The target was a bacterial protein containing an HpcH/HpaI aldolase/citrate lyase domain. The binding site combined an exposed strand, a largely hydrophobic helical surface and the adjoining loops.

Target sequence: MEIRIERSSLIMPVNVSRFVERAWTRGVEQITLVLEDSVAPNQKEDARKLVKEAIGIAARGGASISVRINKDNIEKVLKASIWPGLYGILMTKVESVEEVQLADKFIGDLERERGIGKGTIKIKPLIESAIGVWNAFSIATASERICQFGDVAAGHNSRFRN

The starting design, an 84-residue minibinder: MNELPEIWDKLQSLDGGEITITVERKGDKIIFNLDMEVKGDSFKKSEIKELIKELFEEMEKKPGNDNVKFKLELHVLPYSFSDD

All structures and outcomes described here were computed, and none was verified by experiment. Each round introduced mutations into the best design so far, termed the template.

## Round 1: positions 4, 73 and 81

Leucine 4 to methionine, glutamate 73 to aspartate and phenylalanine 81 to glutamate together were judged a large predicted loss for binding. Met4 kept leucine's contacts with target Val133 and Trp134, Asp73 exchanged a repulsion near target Glu2 for a salt bridge with target Arg7, and position 81 stayed unengaged. The binder shifted, losing contact with target Ala130 and Ile131 through its Met1, but no single mutation could be blamed.

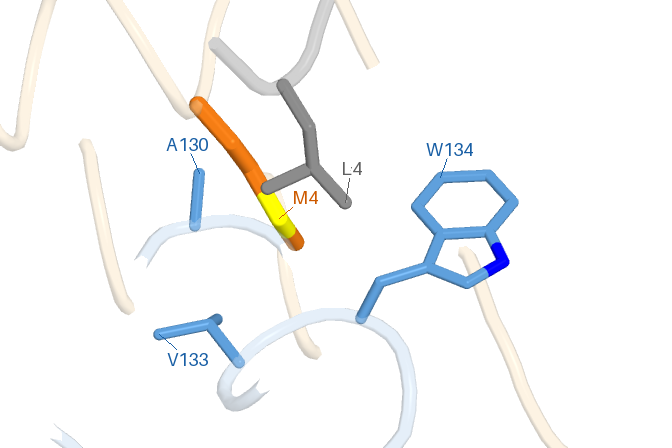
Leucine 4 to methionine beside target Ala130, Val133 and Trp134, with the old side chain gray, the new one orange and target residues blue. In every panel, a dashed line is a polar contact in that particular model; the text follows the consensus of the predictions, so the two can differ.

## Round 2: position 62

Carrying lysine 62 to phenylalanine, the binder formed a much weaker predicted interaction than the template. Lys62, in the second helix, had rested against target Trp134 and hydrogen-bonded to Asn135. The ring kept Trp134 and reached Phe137, but the hydrogen bond disappeared and the binder moved. In this arrangement, the added aromatic contact apparently did not compensate.

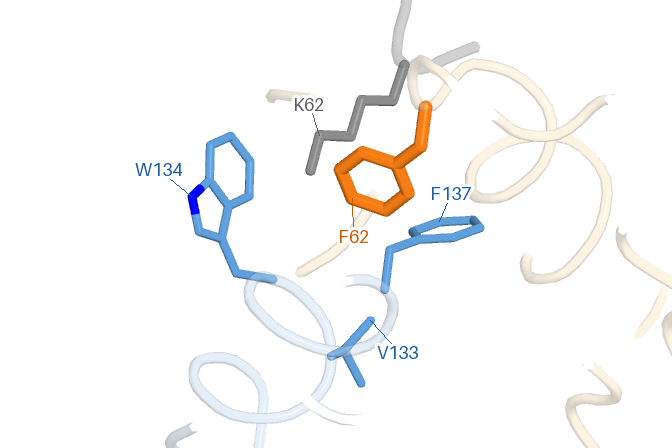
Lysine 62 to phenylalanine near target Val133, Trp134 and Phe137, with the old binder overlaid on the new pose.

## Round 3: positions 4, 35 and 55

Evaluated computationally, leucine 4 to tryptophan, aspartate 35 to glutamate and leucine 55 to glutamate looked like a downgrade. Trp4 retained target Val133 but traded Trp134 for Ala136 and Phe137 as the binder shifted. Glu55 lost leucine's contact with Val133, and position 35 remained uninvolved. Either the added bulk or a charge beside this hydrophobic surface may have been responsible.

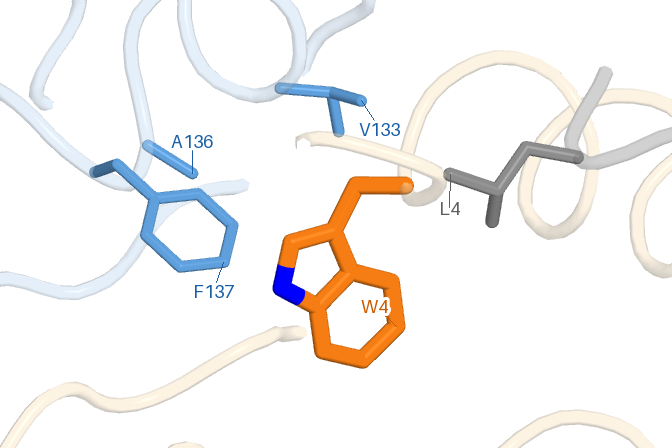
Leucine 4 to tryptophan near target Val133, Ala136 and Phe137, with the old binder overlaid on the new pose.

## Round 4: positions 75, 77 and 82

Histidine 75 to arginine, leucine 77 to valine and serine 82 to leucine produced essentially no change in predicted binding. Leu82, in the binder's tail, met target Leu10, Ser158 and Phe160 and formed a backbone hydrogen bond with Arg159. Val77 loosened its hold on target Asn157, while position 75 stayed marginal. The new tail contacts brought no net benefit, and the starting design remained the template.

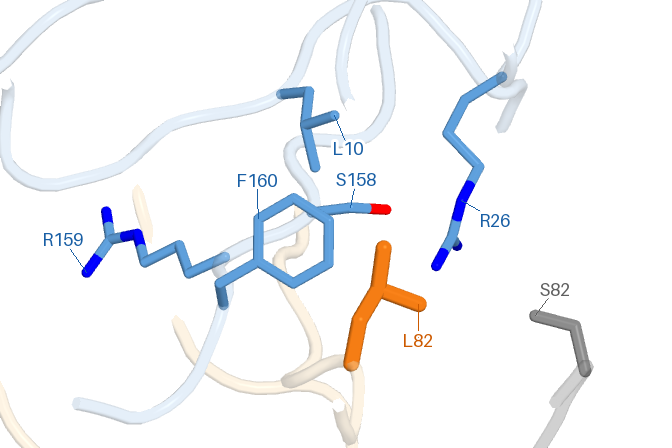
Serine 82 to leucine near target Leu10, Ser158, Arg159 and Phe160, with the old binder overlaid on the new pose.

## Round 5: position 76

The valine 76 to proline variant was predicted to bind less strongly. Val76, in the third strand, had formed a backbone hydrogen bond with target Arg4, whereas proline made no lasting contact and the binder shifted. Proline lacks an amide hydrogen and fits poorly into strands, which probably disrupted the pairing.

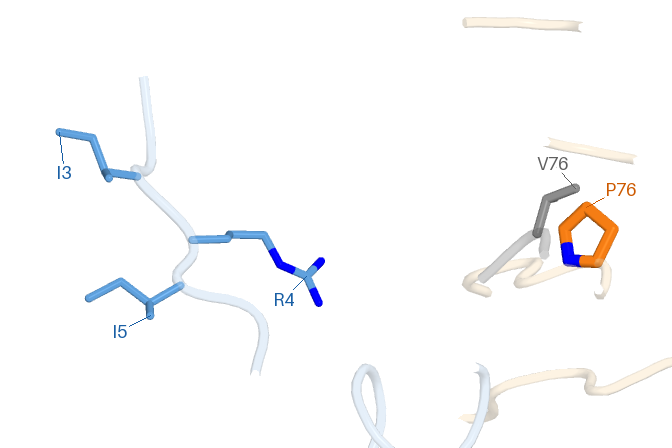
Valine 76 to proline beside target Ile3, Arg4 and Ile5.

## Round 6: positions 63 and 75

Proline 63 to alanine with histidine 75 to arginine was expected to raise affinity, and this variant became the template. Ala63 reached target Phe137, which proline had not, while Arg75 lost histidine's faint contacts. The binder repositioned, bringing its Pro5 against target Trp134 and its Val23 against target Pro125. Relieving a helix of proline was a plausible cause, although neither mutation was tested alone.

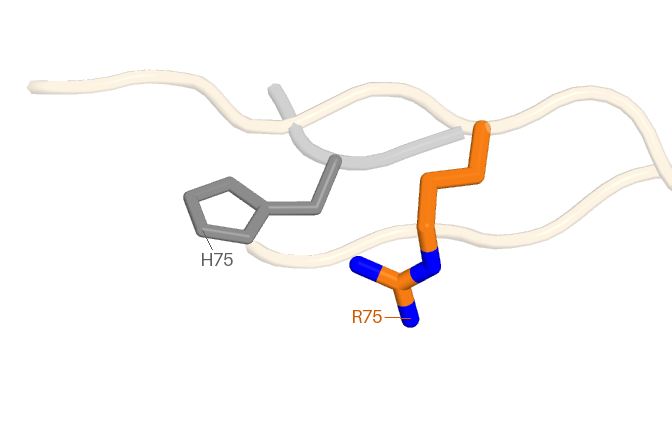
Histidine 75 to arginine, with the old binder overlaid on the new pose and no target residue close enough to draw.

## Round 7: position 26

Lysine 26 to histidine was judged neutral for predicted binding and was not retained. Both side chains, in the first strand, only grazed target Gln148, suggesting that this position contributed little.

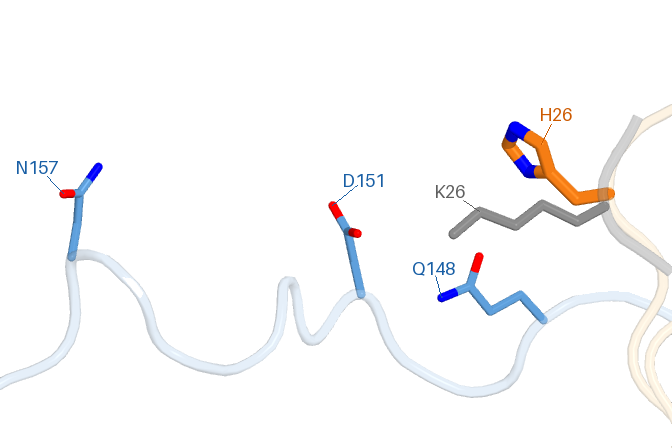
Lysine 26 to histidine near target Gln148, Asp151 and Asn157.

## Round 8: position 68

With valine 68 to methionine, the modelled interaction was weaker than the template's. Both residues touched target Phe137, and binder Phe70 now did too, so the contacts did not explain the decline. Compact, branched valine may simply have suited the third strand better than flexible methionine.

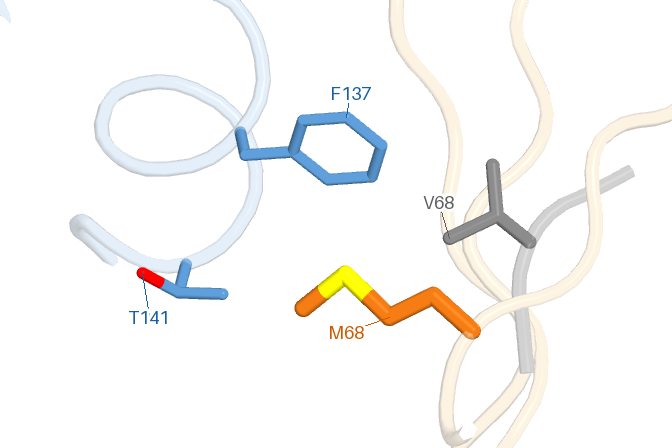
Valine 68 to methionine beside target Phe137 and Thr141.

## Round 9: position 32

Checked in silico, phenylalanine 32 to methionine appeared to be a downgrade. Phe32, in the second strand, had covered target Ala136 and Ala140; methionine kept Ala136 but exchanged Ala140 for Phe137. A broad, rigid ring probably filled the space above these small alanines more effectively.

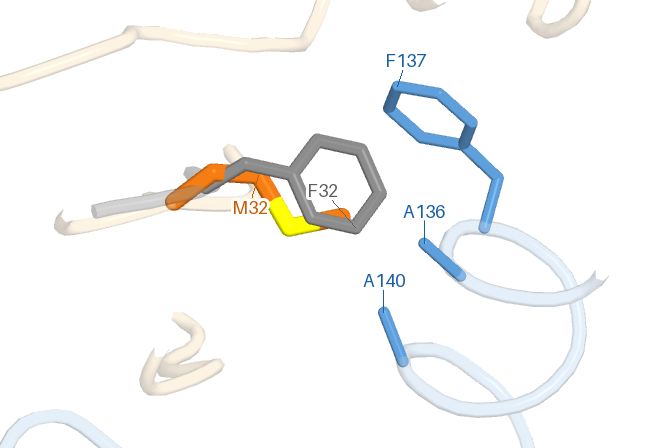
Phenylalanine 32 to methionine beside target Ala136, Phe137 and Ala140.

## Round 10: positions 26 and 55

Lysine 26 to alanine with leucine 55 to arginine gave a much worse predicted binder. Their slight contacts, with target Gln148 and Val133 respectively, vanished. The binder also shifted, separating its Leu4 from target Trp134, its Trp8 from Ala130 and its Met59 from Val133. A charge at position 55 may have disturbed the packing of the binder's helices, though its effect was not isolated.

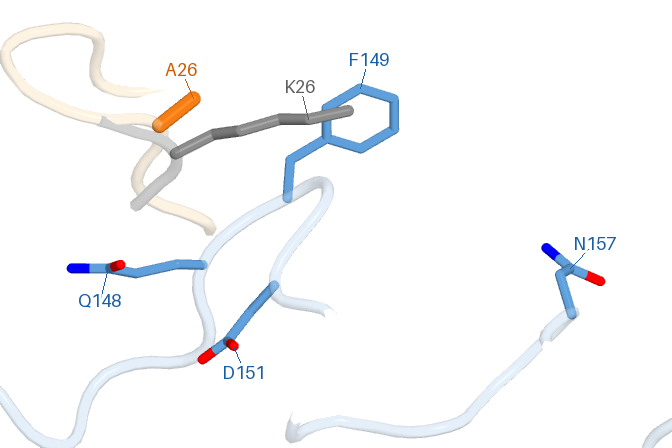
Lysine 26 to alanine near target Gln148, Phe149, Asp151 and Asn157.

## Round 11: positions 4, 9 and 55

The variant combining leucine 4 to arginine, aspartate 9 to glutamate and leucine 55 to alanine was predicted to bind far less strongly. It could not be placed reliably on the target, so its contacts were unknown. Leu4 had lain against target Val133 and Trp134, while Asp9 and Leu55 had only brushed Ala130 and Val133. Losing both leucines plausibly undermined the hydrophobic face.

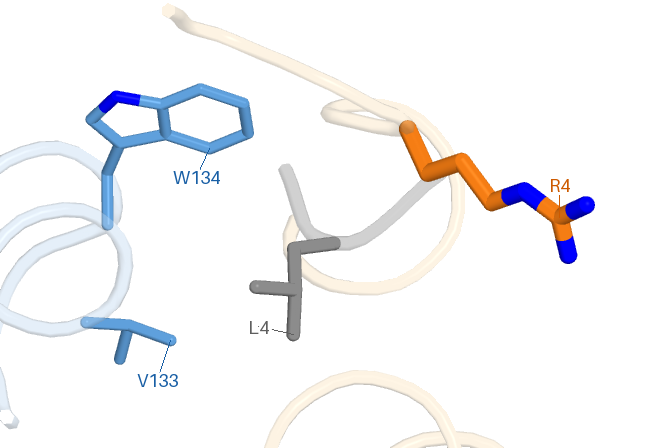
Leucine 4 to arginine near target Val133 and Trp134, with the variant overlaid on the earlier design's pose.

## Round 12: position 22

Threonine 22 to alanine was expected to increase affinity and was carried into the template. Thr22, in the strand paired with the target, had touched target Lys124 and Leu126; alanine kept only Lys124. The contacts alone did not explain the gain, but a smaller side chain may have eased crowding between the strands.

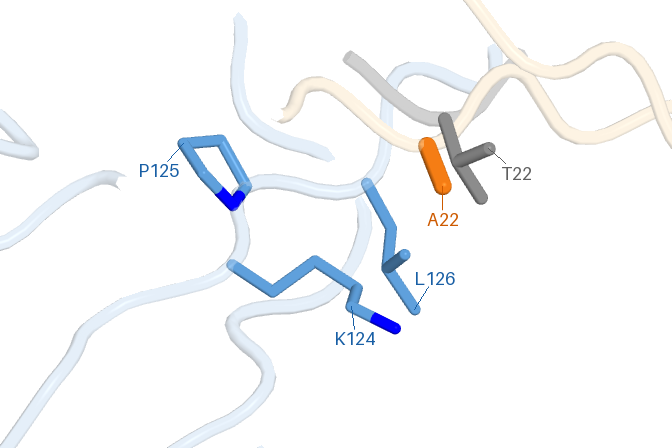
Threonine 22 to alanine beside target Lys124, Pro125 and Leu126.

## Round 13: positions 24, 31 and 60

Glutamate 24 to tyrosine, isoleucine 31 to leucine and glutamate 60 to aspartate were jointly neutral for predicted binding and were not kept. Tyr24 replaced the salt bridge to target Lys124 with a hydrogen bond and added contact with Cys147 and Phe149. Leu31 also reached Phe149, while position 60 remained uninvolved. As the binder shifted, its Arg25 switched backbone partners from target Gln148 to Cys147. Gains and losses seemingly balanced.

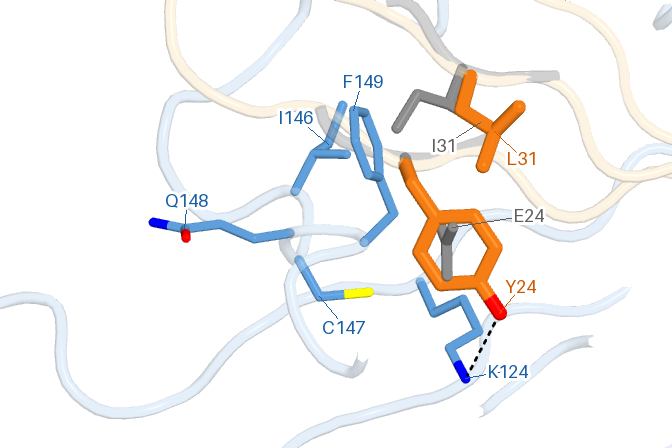
Glutamate 24 to tyrosine and isoleucine 31 to leucine near target Lys124, Cys147, Gln148 and Phe149.

## Round 14: position 8

Carrying tryptophan 8 to glutamate, the binder made a far weaker modelled interaction than the template. Trp8, in the first helix, had spanned target Glu128, Ser129, Ala130 and Val133. Glutamate retained only Ala130, and the binder moved, pulling its Leu4 off Val133. The mutation probably removed an anchor, and its negative charge was a poor match for nearby Glu128.

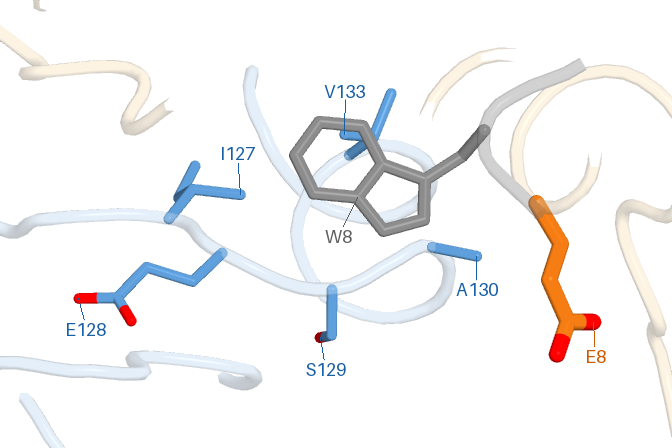
Tryptophan 8 to glutamate near target Glu128, Ser129, Ala130 and Val133.

## Round 15: positions 3, 25 and 71

In the calculations, glutamate 3 to aspartate, arginine 25 to methionine and lysine 71 to arginine looked like a downgrade. Met25 preserved arginine's contact with target Ile146 and its backbone bond to Gln148. Position 3 stayed unengaged and position 71 still skimmed Gln148, so the contacts left the decline unexplained.

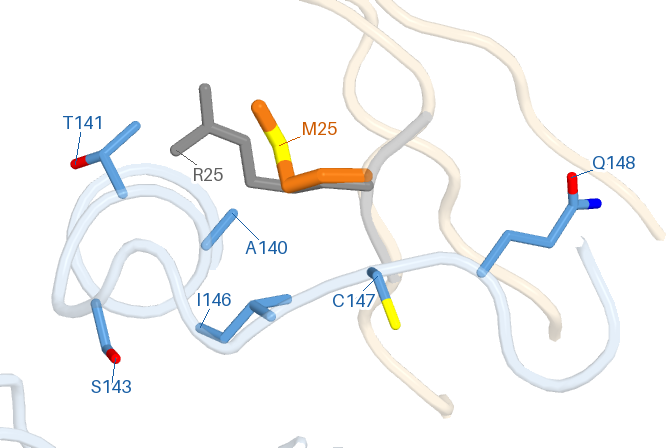
Arginine 25 to methionine near target Ala140, Ile146, Cys147 and Gln148.

## Round 16: positions 9, 62 and 70

Aspartate 9 to tyrosine, lysine 62 to phenylalanine and phenylalanine 70 to lysine yielded a worse predicted binder. Tyr9 settled against target Ala130, and Phe62, like lysine, touched Trp134. Position 70 had no persistent target contact in either form, but lysine there may have disturbed the binder's own core. The accompanying shift also brought binder Glu18 near the like-charged target Glu128.

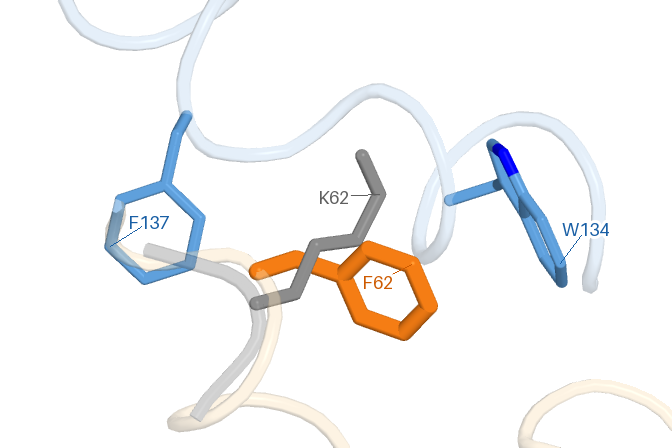
Lysine 62 to phenylalanine beside target Trp134 and Phe137.

## Round 17: positions 5, 62 and 73

The variant with proline 5 to methionine, lysine 62 to phenylalanine and glutamate 73 to aspartate was predicted to bind more strongly and became the template. Met5 exchanged proline's contact with target Trp134 for Ala130 and Ile131, Phe62 engaged both Trp134 and Phe137, and Asp73 lost a faint contact with target His156. Wider hydrophobic coverage probably helped, though no mutation was isolated. Unlike in round 2, Lys62 had no hydrogen bond to target Asn135 to lose, which may have made the ring easier to accept.

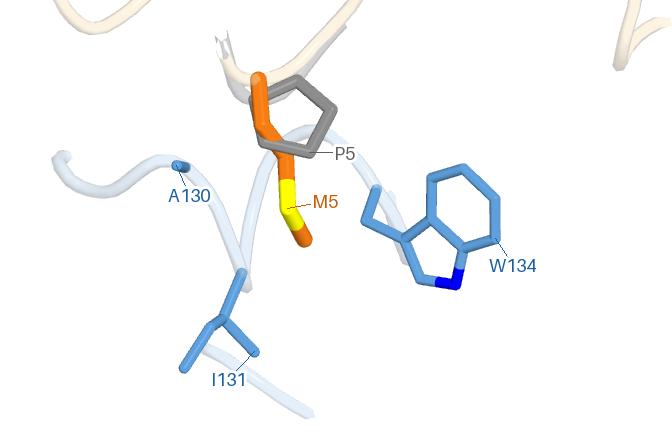
Proline 5 to methionine beside target Ala130, Ile131 and Trp134.

## Round 18: position 81

Phenylalanine 81 to glutamate was expected to leave affinity about the same and was not retained. Neither side chain engaged the target from this tail position, and the loss of binder Phe32's contact with target Ala140 had no evident cost.

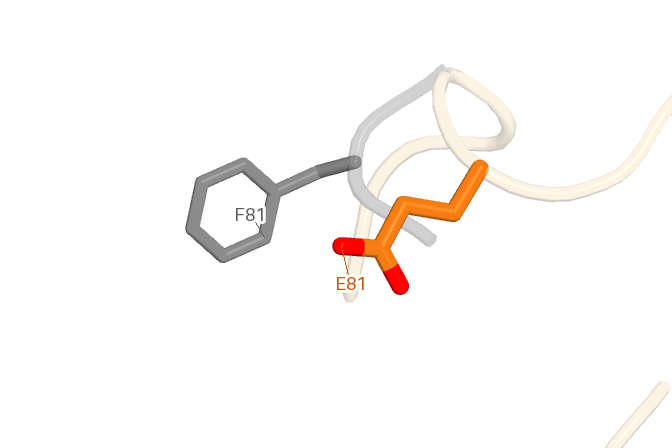
Phenylalanine 81 to glutamate, with the old binder overlaid on the new pose and no target residue close enough to draw.

## The resulting design

The best design overall came from round 17 and carried Met5, Ala22, Phe62, Ala63, Asp73 and Arg75. Its interface was modelled with confidence, and its predicted binding far exceeded that of the starting design.

Final sequence: MNELMEIWDKLQSLDGGEITIAVERKGDKIIFNLDMEVKGDSFKKSEIKELIKELFEEMEKFAGNDNVKFKLDLRVLPYSFSDD

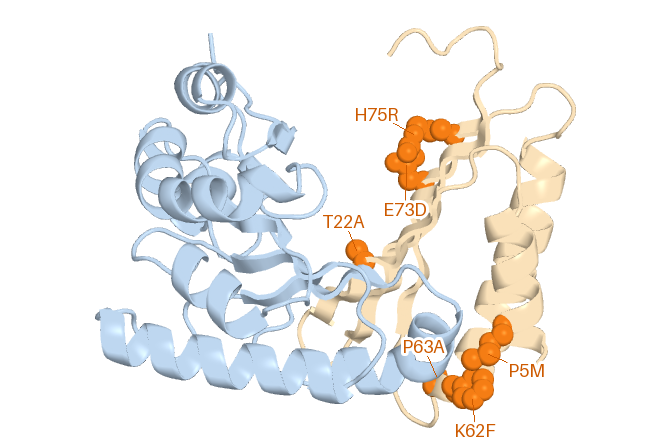
The final complex, with the target pale blue, the binder pale orange and side chains differing from the start as orange spheres.

## What the target required

The predictions favored a paired strand beside a broad hydrophobic face. Binder residues 21, 23 and 25 formed backbone hydrogen bonds with target Ile127, Pro125 and Gln148. Along this strand, small alanine was preferred to threonine at position 22, and Glu24 supplied a salt bridge to target Lys124, although a variant with tyrosine there fared similarly.

On the helical surface, the clearest preferences were for a large aromatic at binder position 8 against target residues 128–130 and Val133, phenylalanine at 32 over Ala136 and Ala140, and compact valine at 68 against Phe137. Binder Leu4, Met5, Met59, Phe62 and Ala63 completed the nonpolar cover, with the value of Phe62 depending on its context.

The predictions disfavored glutamate at position 8 and proline in the third strand while it paired with the target. Every variant replacing Leu4 or Leu55 also fared worse, though always alongside other mutations. Additional contacts, whether in the tail or at the main site, did not by themselves ensure better predicted binding.